# Tuning a minibinder against a DUF1795 protein

The surface this binder covers is mostly loops, with a leucine, several prolines and a pair of acidic side chains. It belongs to a DUF1795 domain-containing protein from Pseudomonadota. All the structures and binding outcomes here come from computation, and none has been measured.

Target sequence: MNSNNPFSNYRLLLYYKGDISALTLFVQHSNGSVCFPQPLPALSSALEPEEYTDSKVSVHPSALIQNINQQLQLDNDLLHAEAEFSVQIDTPNGIITVYMARFMLLDPPHKLLQSRACQLRTLPELRGRPPAEMELLRRAYSTVMES

Starting binder, 91 residues: MKKKELKELLKEGIFSLKQNNPDYFAKAVEELYEKFKDENGNVDEDKAFEAFYTQIKKILIRFGLREEVGDDEEFKKELKEEFKKELRKLR

The predicted pose of the binder on its target:
């Protein structure tokens, strides 16, 4: 087990939602992944909430967001944590916890993200991603629509 | 559900995964190769395959069956041959 990276068991899902429109867009890296700072392992699947473990000291979402801001060269105030979103992913190397963050911008940041090798995608445009990502996106969309 | 029907559902799930994710198996095997590779580049194939098989069963259950998936010797054997094919590409 490689445990020297404090973020190795964490991922962040990024989204934009307009205040007036129903537009919800998720960030996809040019490598295809919706997860940051790196993709989920191929052999991943989302746990049901009944299966979640609570035994570990976790990385706080704000620390993960700061790490992603450094990776993507984003200003500190652009991403705000979606505090009620937490999904555990079963992988061959253990559990990965996925948090979610929202872009706090008036307009969708297409040009900014394109300069970071990323794109904003609607949920239909992400169709066909691996099973773990599709379930992650389904739960994310459900969370966004309930808020 | 009959044993025959379960086997066909497993095969359909595998087919769907590969069709929607053409590089899925290759990527999964590569990740397990890197996980189980020793300093000399040798891989404990049995250990790597058991990890692969365990995770594939979990994914199929969570993806489409919602029921516990038992062992099926023919399915496991077929999956092992696919795993070996992908592993050879890495050596």
């Amino acid at each position: 087990m490689n445990s020297n990276n404090p973020f190795s068991n964490y991922r962040l899902l990024l989204y934009y939602k307009g205040d007036i429109s129903a537009l919800t867009l998720f960030v996809q890296h040019s490598n295809g992944s919706v997860c940051f700072p790196q993709p989920l392992p191929a052999l991943s699947s989302a746990l049901e909430p009944e299966e979640y473990t609570d035994s570990k000291v976790s990385v706080h979402p704000s620390a993960l967001i700061q790490n992603i801001n450094q990776q993507l060269q984003l200003d500190n105030d652009l991403l705000h944590a979606e505090a009620e979103f937490s999904v555990q992913i079963d992988t061959p190397n253990g559990i990965i916890t996925v948090y979610m963050a929202r872009f706090m911008l008036l307009d969708p940041p297409h040009k900014l993200l394109q300069s970071r090798a990323c794109q904003l995608r609607t949920l239909p445009e992400l169709r066909g991603r691996p099973p773990a990502e599709m379930e992650l996106l389904r739960r994310a969309y459900s969370t966004v629509m309930e808020s | 559900m009959k044993k025959k029907e379960l086997k066909e559902l497993l095969k359909e799930g595998i087919f769907s995964l590969k069709q929607n994710n053409p590089d899925y198996f290759a990527k999964a095997v590569e990740e397990l190769y890197e996980k189980f590779k020793d300093e000399n580049g040798n891989v404990d194939e049995d250990k790597a395959f058991e990890a692969f098989y365990t995770q594939i069963k979990k994914i199929l259950i969570r993806f489409g069956l919602r029921e516990e998936v038992g062992d099926d010797e023919e399915f496991k054997k077929e999956l092992k041959e696919e795993f070996k094919k992908e592993l050879r590409k890495l050596r």

The binder's second and third helices surround target L43 with Y24, A28, L32, F52, Q55, I56 and I59. Binder L17, I59 and F63 meet target P131, while binder K58 and R62 pair with the acids. Each variant makes one or more swaps in the baseline, the best binder so far.

## E31Y

What does tyrosine do at position 31 of helix 2? With E31Y, computed binding goes down. The glutamate lies against target P41 and A42 and hydrogen-bonds to the A42 backbone. Tyrosine keeps P41 but trades A42 for target P92 and N93. Binder Y24 and K27 also let go of A42, which may account for the cost.

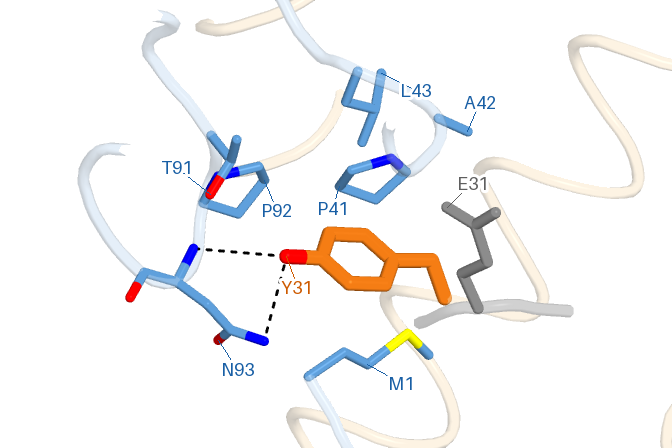
E31Y near target P41, A42, P92 and N93, with the old side chain gray, the new one orange and target residues blue. These views use one predicted model apiece and draw its polar contacts as dashes; a bond that most other predictions lack is treated as absent in the text.

## A28T

Is there room for threonine at position 28 of helix 2? A28T is predicted to bind far worse. The alanine sits directly against target L43, and the variant has no reliable placement on the target. A branched side chain probably crowds the leucine.

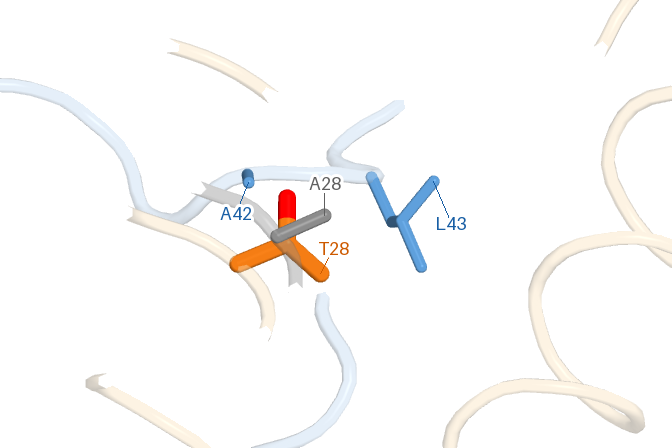
A28T beside target A42 and L43.

## K35N, I59Y, R62S and F63Y

How does the binder take K35N, I59Y, R62S and F63Y together? Computed binding drops sharply, and the binder's position becomes uncertain. The swaps shorten the partner of target N93, remove a charge that pairs with target E51 and D90, and put two tyrosines where nonpolar residues met target P131. Any of these could contribute.

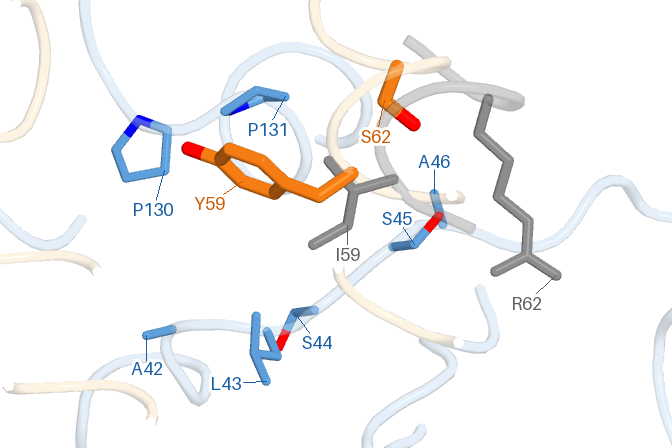
I59Y and R62S near target L43, S44, S45 and P131.

## K27I, Q55L, I59Q and F63V

What about K27I, Q55L, I59Q and F63V? This variant is predicted to bind much worse, with no dependable model of the complex. The original residues touch target A42, L43, S44, P92 and P131. A polar side chain at 59 and a smaller one at 63 may weaken the hydrophobic contact, though neither is tested alone.

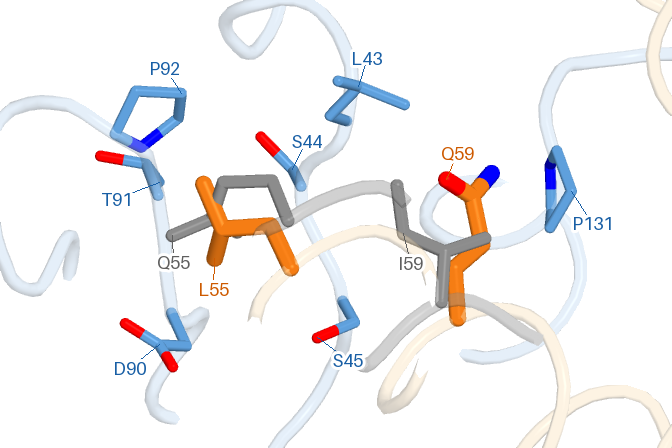
I59Q and Q55L among target L43, S44, P92 and P131.

## K27E

Does reversing a charge on helix 2 matter? K27E lowers computed binding. Lysine rests on target A42, which glutamate only grazes. The hydrogen bond from binder K35 to target N93 and the contact from binder Q55 to target P92 also disappear, suggesting an effect that spreads beyond one side chain.

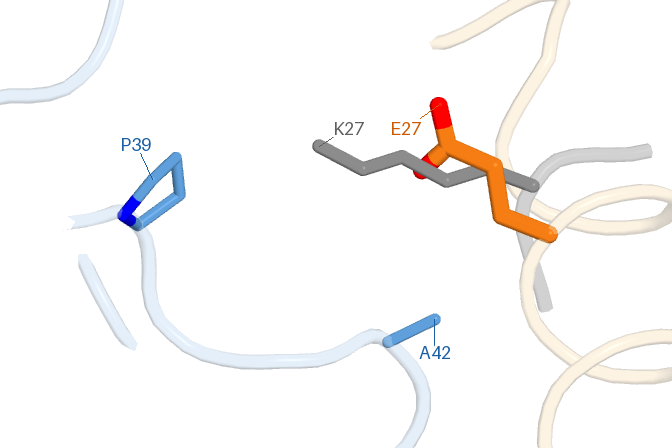
K27E near target P39 and A42.

## N21H, E31W, Q55L and R62Y

What happens with N21H, E31W, Q55L and R62Y? Computed binding falls steeply, and no clear binding arrangement emerges. Tyrosine cannot reproduce the arginine's salt bridges to target E51 and D90, and tryptophan adds bulk beside target P41 and A42. Both are plausible causes, but the four swaps cannot be separated.

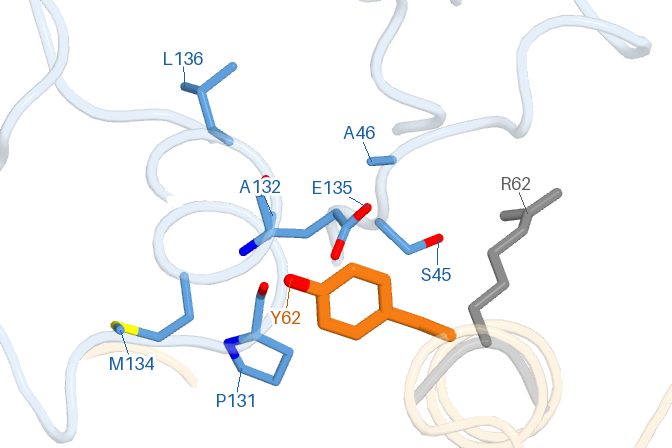
R62Y, overlaid on the baseline's pose, near target S45, P131 and E135.

## N20K, K35E, Q55L and R62I

How do N20K, K35E, Q55L and R62I fare? Together they are predicted to bind far worse, leaving no trustworthy contacts to inspect. In the baseline, binder N20 just brushes target G128, while binder K35, Q55 and R62 engage target N93, L43 and the acids, respectively. Removing two positive charges near an acidic surface may be part of the problem.

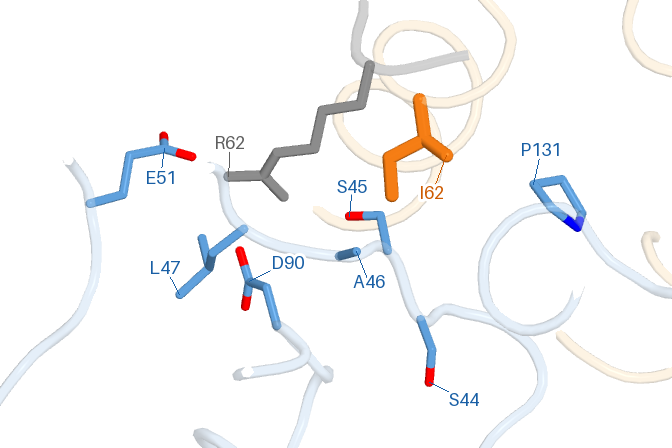
R62I, overlaid on the baseline's pose, near target S45, E51 and D90.

## E31Q

Does binder position 31 need its charge? E31Q leaves computed binding about level, so the baseline stays. Glutamine keeps the contacts with target P41 and A42, including the backbone hydrogen bond that tyrosine loses. Shape and hydrogen bonding seem to matter more here than charge.

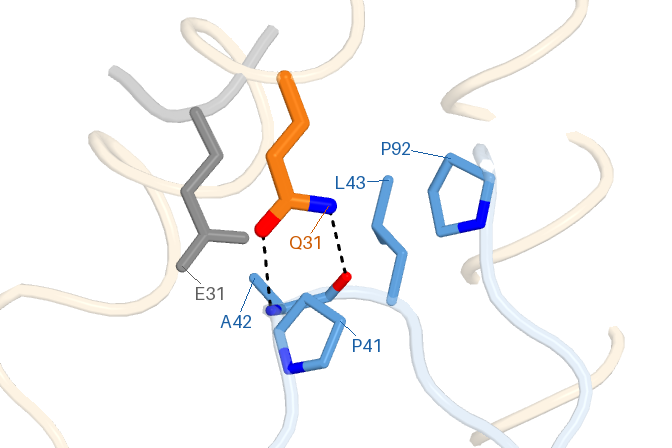
E31Q beside target P41, A42 and L43.

## A28D

Can aspartate stand in for the alanine facing target L43? A28D sends computed binding far down, and the binder cannot be placed with confidence. Burying a charge against leucine is generally costly. Taken with A28T, this suggests a tight spot that suits a small, nonpolar residue.

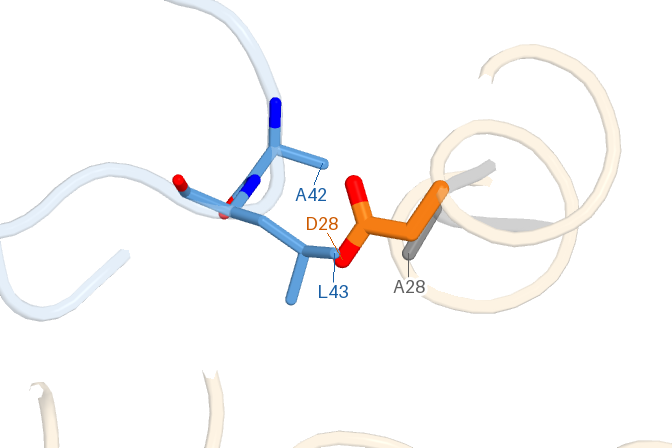
A28D beside target A42 and L43.

## Q55M

What does methionine offer at position 55 of helix 3? Q55M is predicted to bind about equally well and is not kept. It retains target L43 and P92 and adds S44, but binder R62 loses its salt bridge to target D90. The gains and losses may cancel.

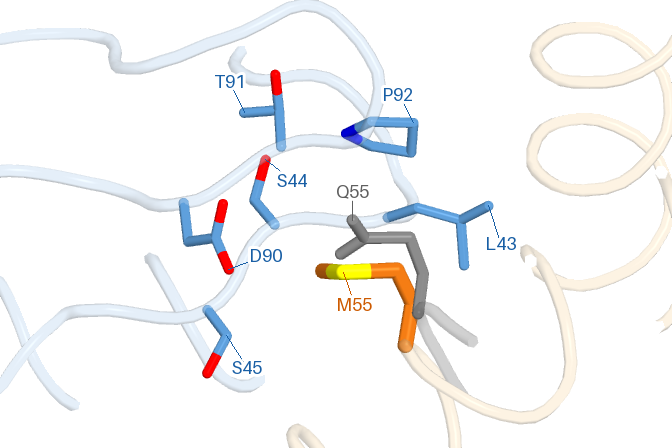
Q55M among target L43, S44, D90 and P92.

## I59L

Does branching matter at position 59 of helix 3? Computed binding holds steady with I59L, and isoleucine stays. Leucine gives up target S44 but still spans L43 and P131, which appears to be this position's main job.

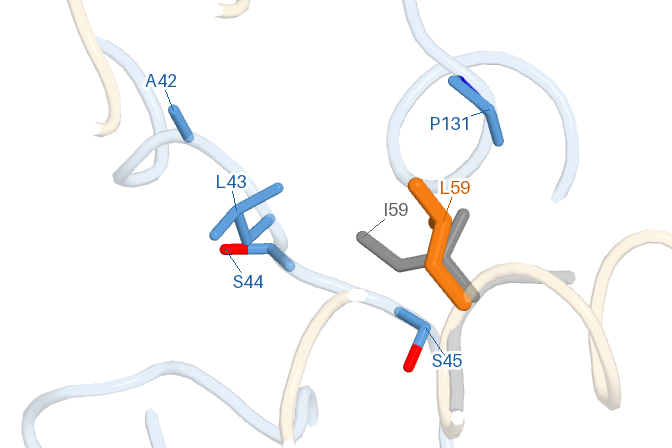
I59L near target L43, S44 and P131.

## K27F

Would an aromatic ring suit binder position 27? K27F is predicted to bind worse. Like glutamate, phenylalanine hardly reaches target A42, and here binder Y24 also comes off target L43. Yet Q55M loses both contacts without a penalty, so they do not fully explain the preference for lysine.

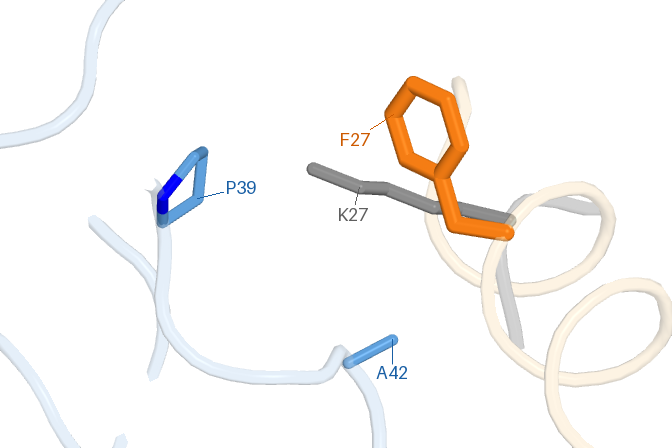
K27F near target P39 and A42.

## A51M

What does a longer side chain do at position 51 of the binder's third helix? With A51M, computed binding goes up, and this variant becomes the baseline. Alanine makes no consistent contact, whereas methionine reaches target P92, which binder Q55 no longer touches. A flexible, nonpolar chain is plausibly a better partner for the proline ring.

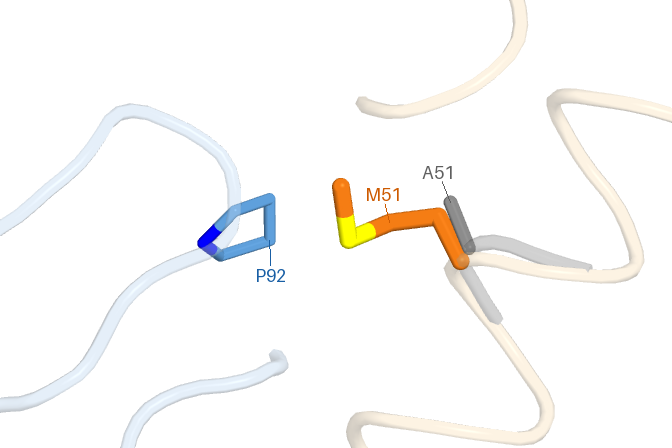
Binder swap A51M beside target P92.

## R62K

Can lysine do the work of arginine on helix 3? R62K makes little difference to computed binding, so arginine remains. The arginine hydrogen-bonds to target S45 and forms salt bridges with E51 and D90. Lysine instead bonds to the target's A46 backbone and pairs with E48 and E51. This acidic patch seems to accept a positive charge in more than one arrangement.

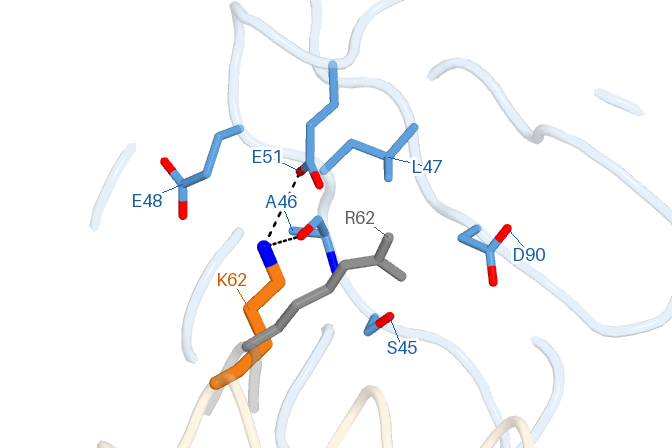
R62K among target S45, A46, E48, E51 and D90.

## N21I, I59L, R62H and F63V

What follows from combining N21I, I59L, R62H and F63V? Computed binding goes down a long way. Histidine, usually uncharged, touches target E135 and makes neither of the old salt bridges. Binder residue 21 loses target P130, residue 59 keeps only P131, and residue 63 has no stable contact. Since I59L alone was neutral earlier, the other swaps or their combination are the likelier cause.

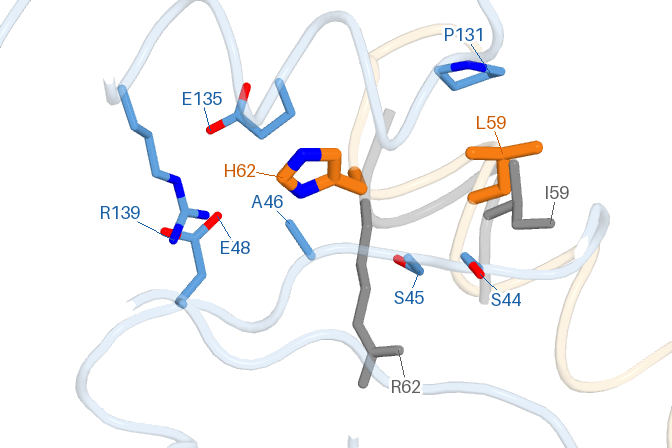
R62H and I59L near target S45, P131 and E135.

## F15Y, N21R, Y24F and I56M

Where do F15Y, N21R, Y24F and I56M lead? This variant is predicted to bind better, and all four swaps join the baseline.

In the binder's loop, asparagine 21 touches target P130, while arginine lies along G128, R129 and P131 and hydrogen-bonds to the R129 backbone. Binder F24 loses the tyrosine's hydrogen bond to target A42 but still touches that residue, and exchanges L43 for P131. Binder M56 stays on target L43, and position 15 has no steady contact before or after. The arginine's reach is an appealing explanation, but no variant isolates it.

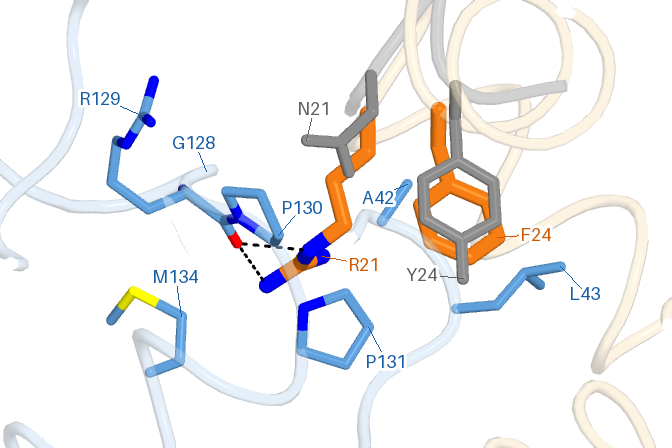
N21R and Y24F near target A42, G128, R129 and P131.

## R21Q, Q55M, K58R and F63L

How does this baseline respond to R21Q, Q55M, K58R and F63L? Computed binding goes down. Binder R58 adds a salt bridge to target E51, and M55 gains target S44 and D90 but loses a hydrogen bond to the L43 backbone. Binder Q21 bonds to target G128 in place of R129 and leaves P131, while L63 loses target M134. Thinner coverage around P131 may outweigh the additions.

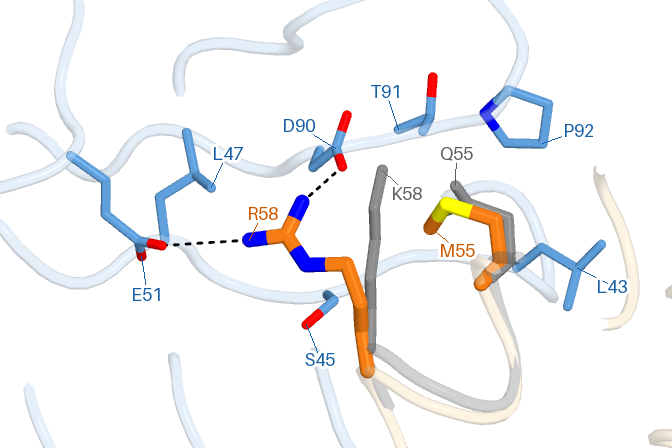
Q55M and K58R among target L43, E51 and D90.

## L9A, R21N, R62K and F63M

And with L9A, R21N, R62K and F63M? Predicted binding is about unchanged, and the baseline stands. Binder position 9 makes no steady contact either way, N21 only skims the target's G128–P130 loop, and M63 keeps target P131 but loses M134. Binder K62 again pairs with target E48 and E51. New contacts from binder L32 and K35 to target P92 may compensate, or arginine 21 may matter less than its contacts suggest.

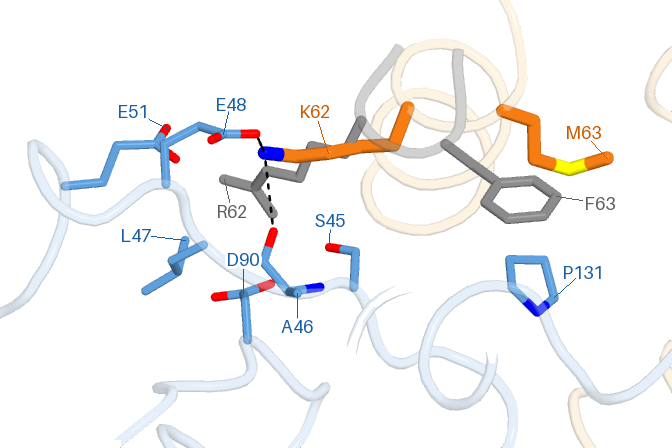
R62K and F63M near target A46, E48, E51 and P131.

## The resulting binder

The best design carries A51M plus F15Y, N21R, Y24F and I56M, and is predicted to bind far better than the start.

Final sequence: MKKKELKELLKEGIYSLKQNRPDFFAKAVEELYEKFKDENGNVDEDKAFEMFYTQMKKILIRFGLREEVGDDEEFKKELKEEFKKELRKLR

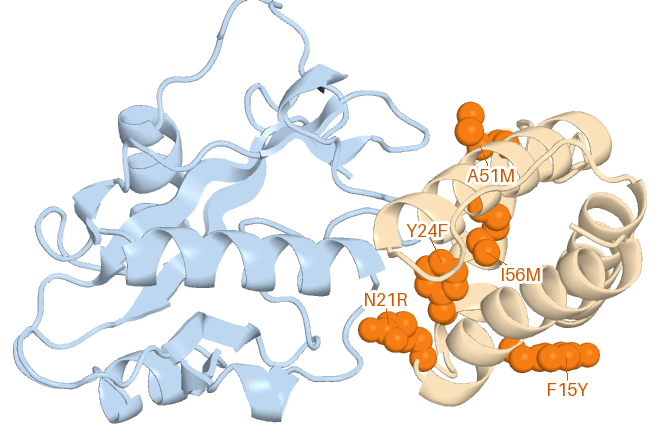
The final complex, with the target pale blue, the binder pale orange and the changed side chains as orange spheres.

## What this target wants

The predictions favor a mostly nonpolar pocket around target L43, built from binder A28, L32, F52, M56 and I59, with glutamine or methionine at 55. They also favor covering the prolines: binder M51 on target P92, and binder F24, F63 and isoleucine or leucine at 59 on target P131.

Around that core, the modelled preference is for glutamate or glutamine at binder position 31, lysine at 27, and positive side chains at 58 and 62 facing the target's acids, with either arginine or lysine serving at 62. Arginine at 21 fits along the target's loop but is not shown to be essential.

The swaps to avoid, by these predictions, are larger or charged residues at 28, tyrosine at 31, and glutamate or phenylalanine at 27. Every variant that removes the positive charge at 62, or puts tyrosine or glutamine at 59, is also predicted to bind far worse, though always in company with other swaps.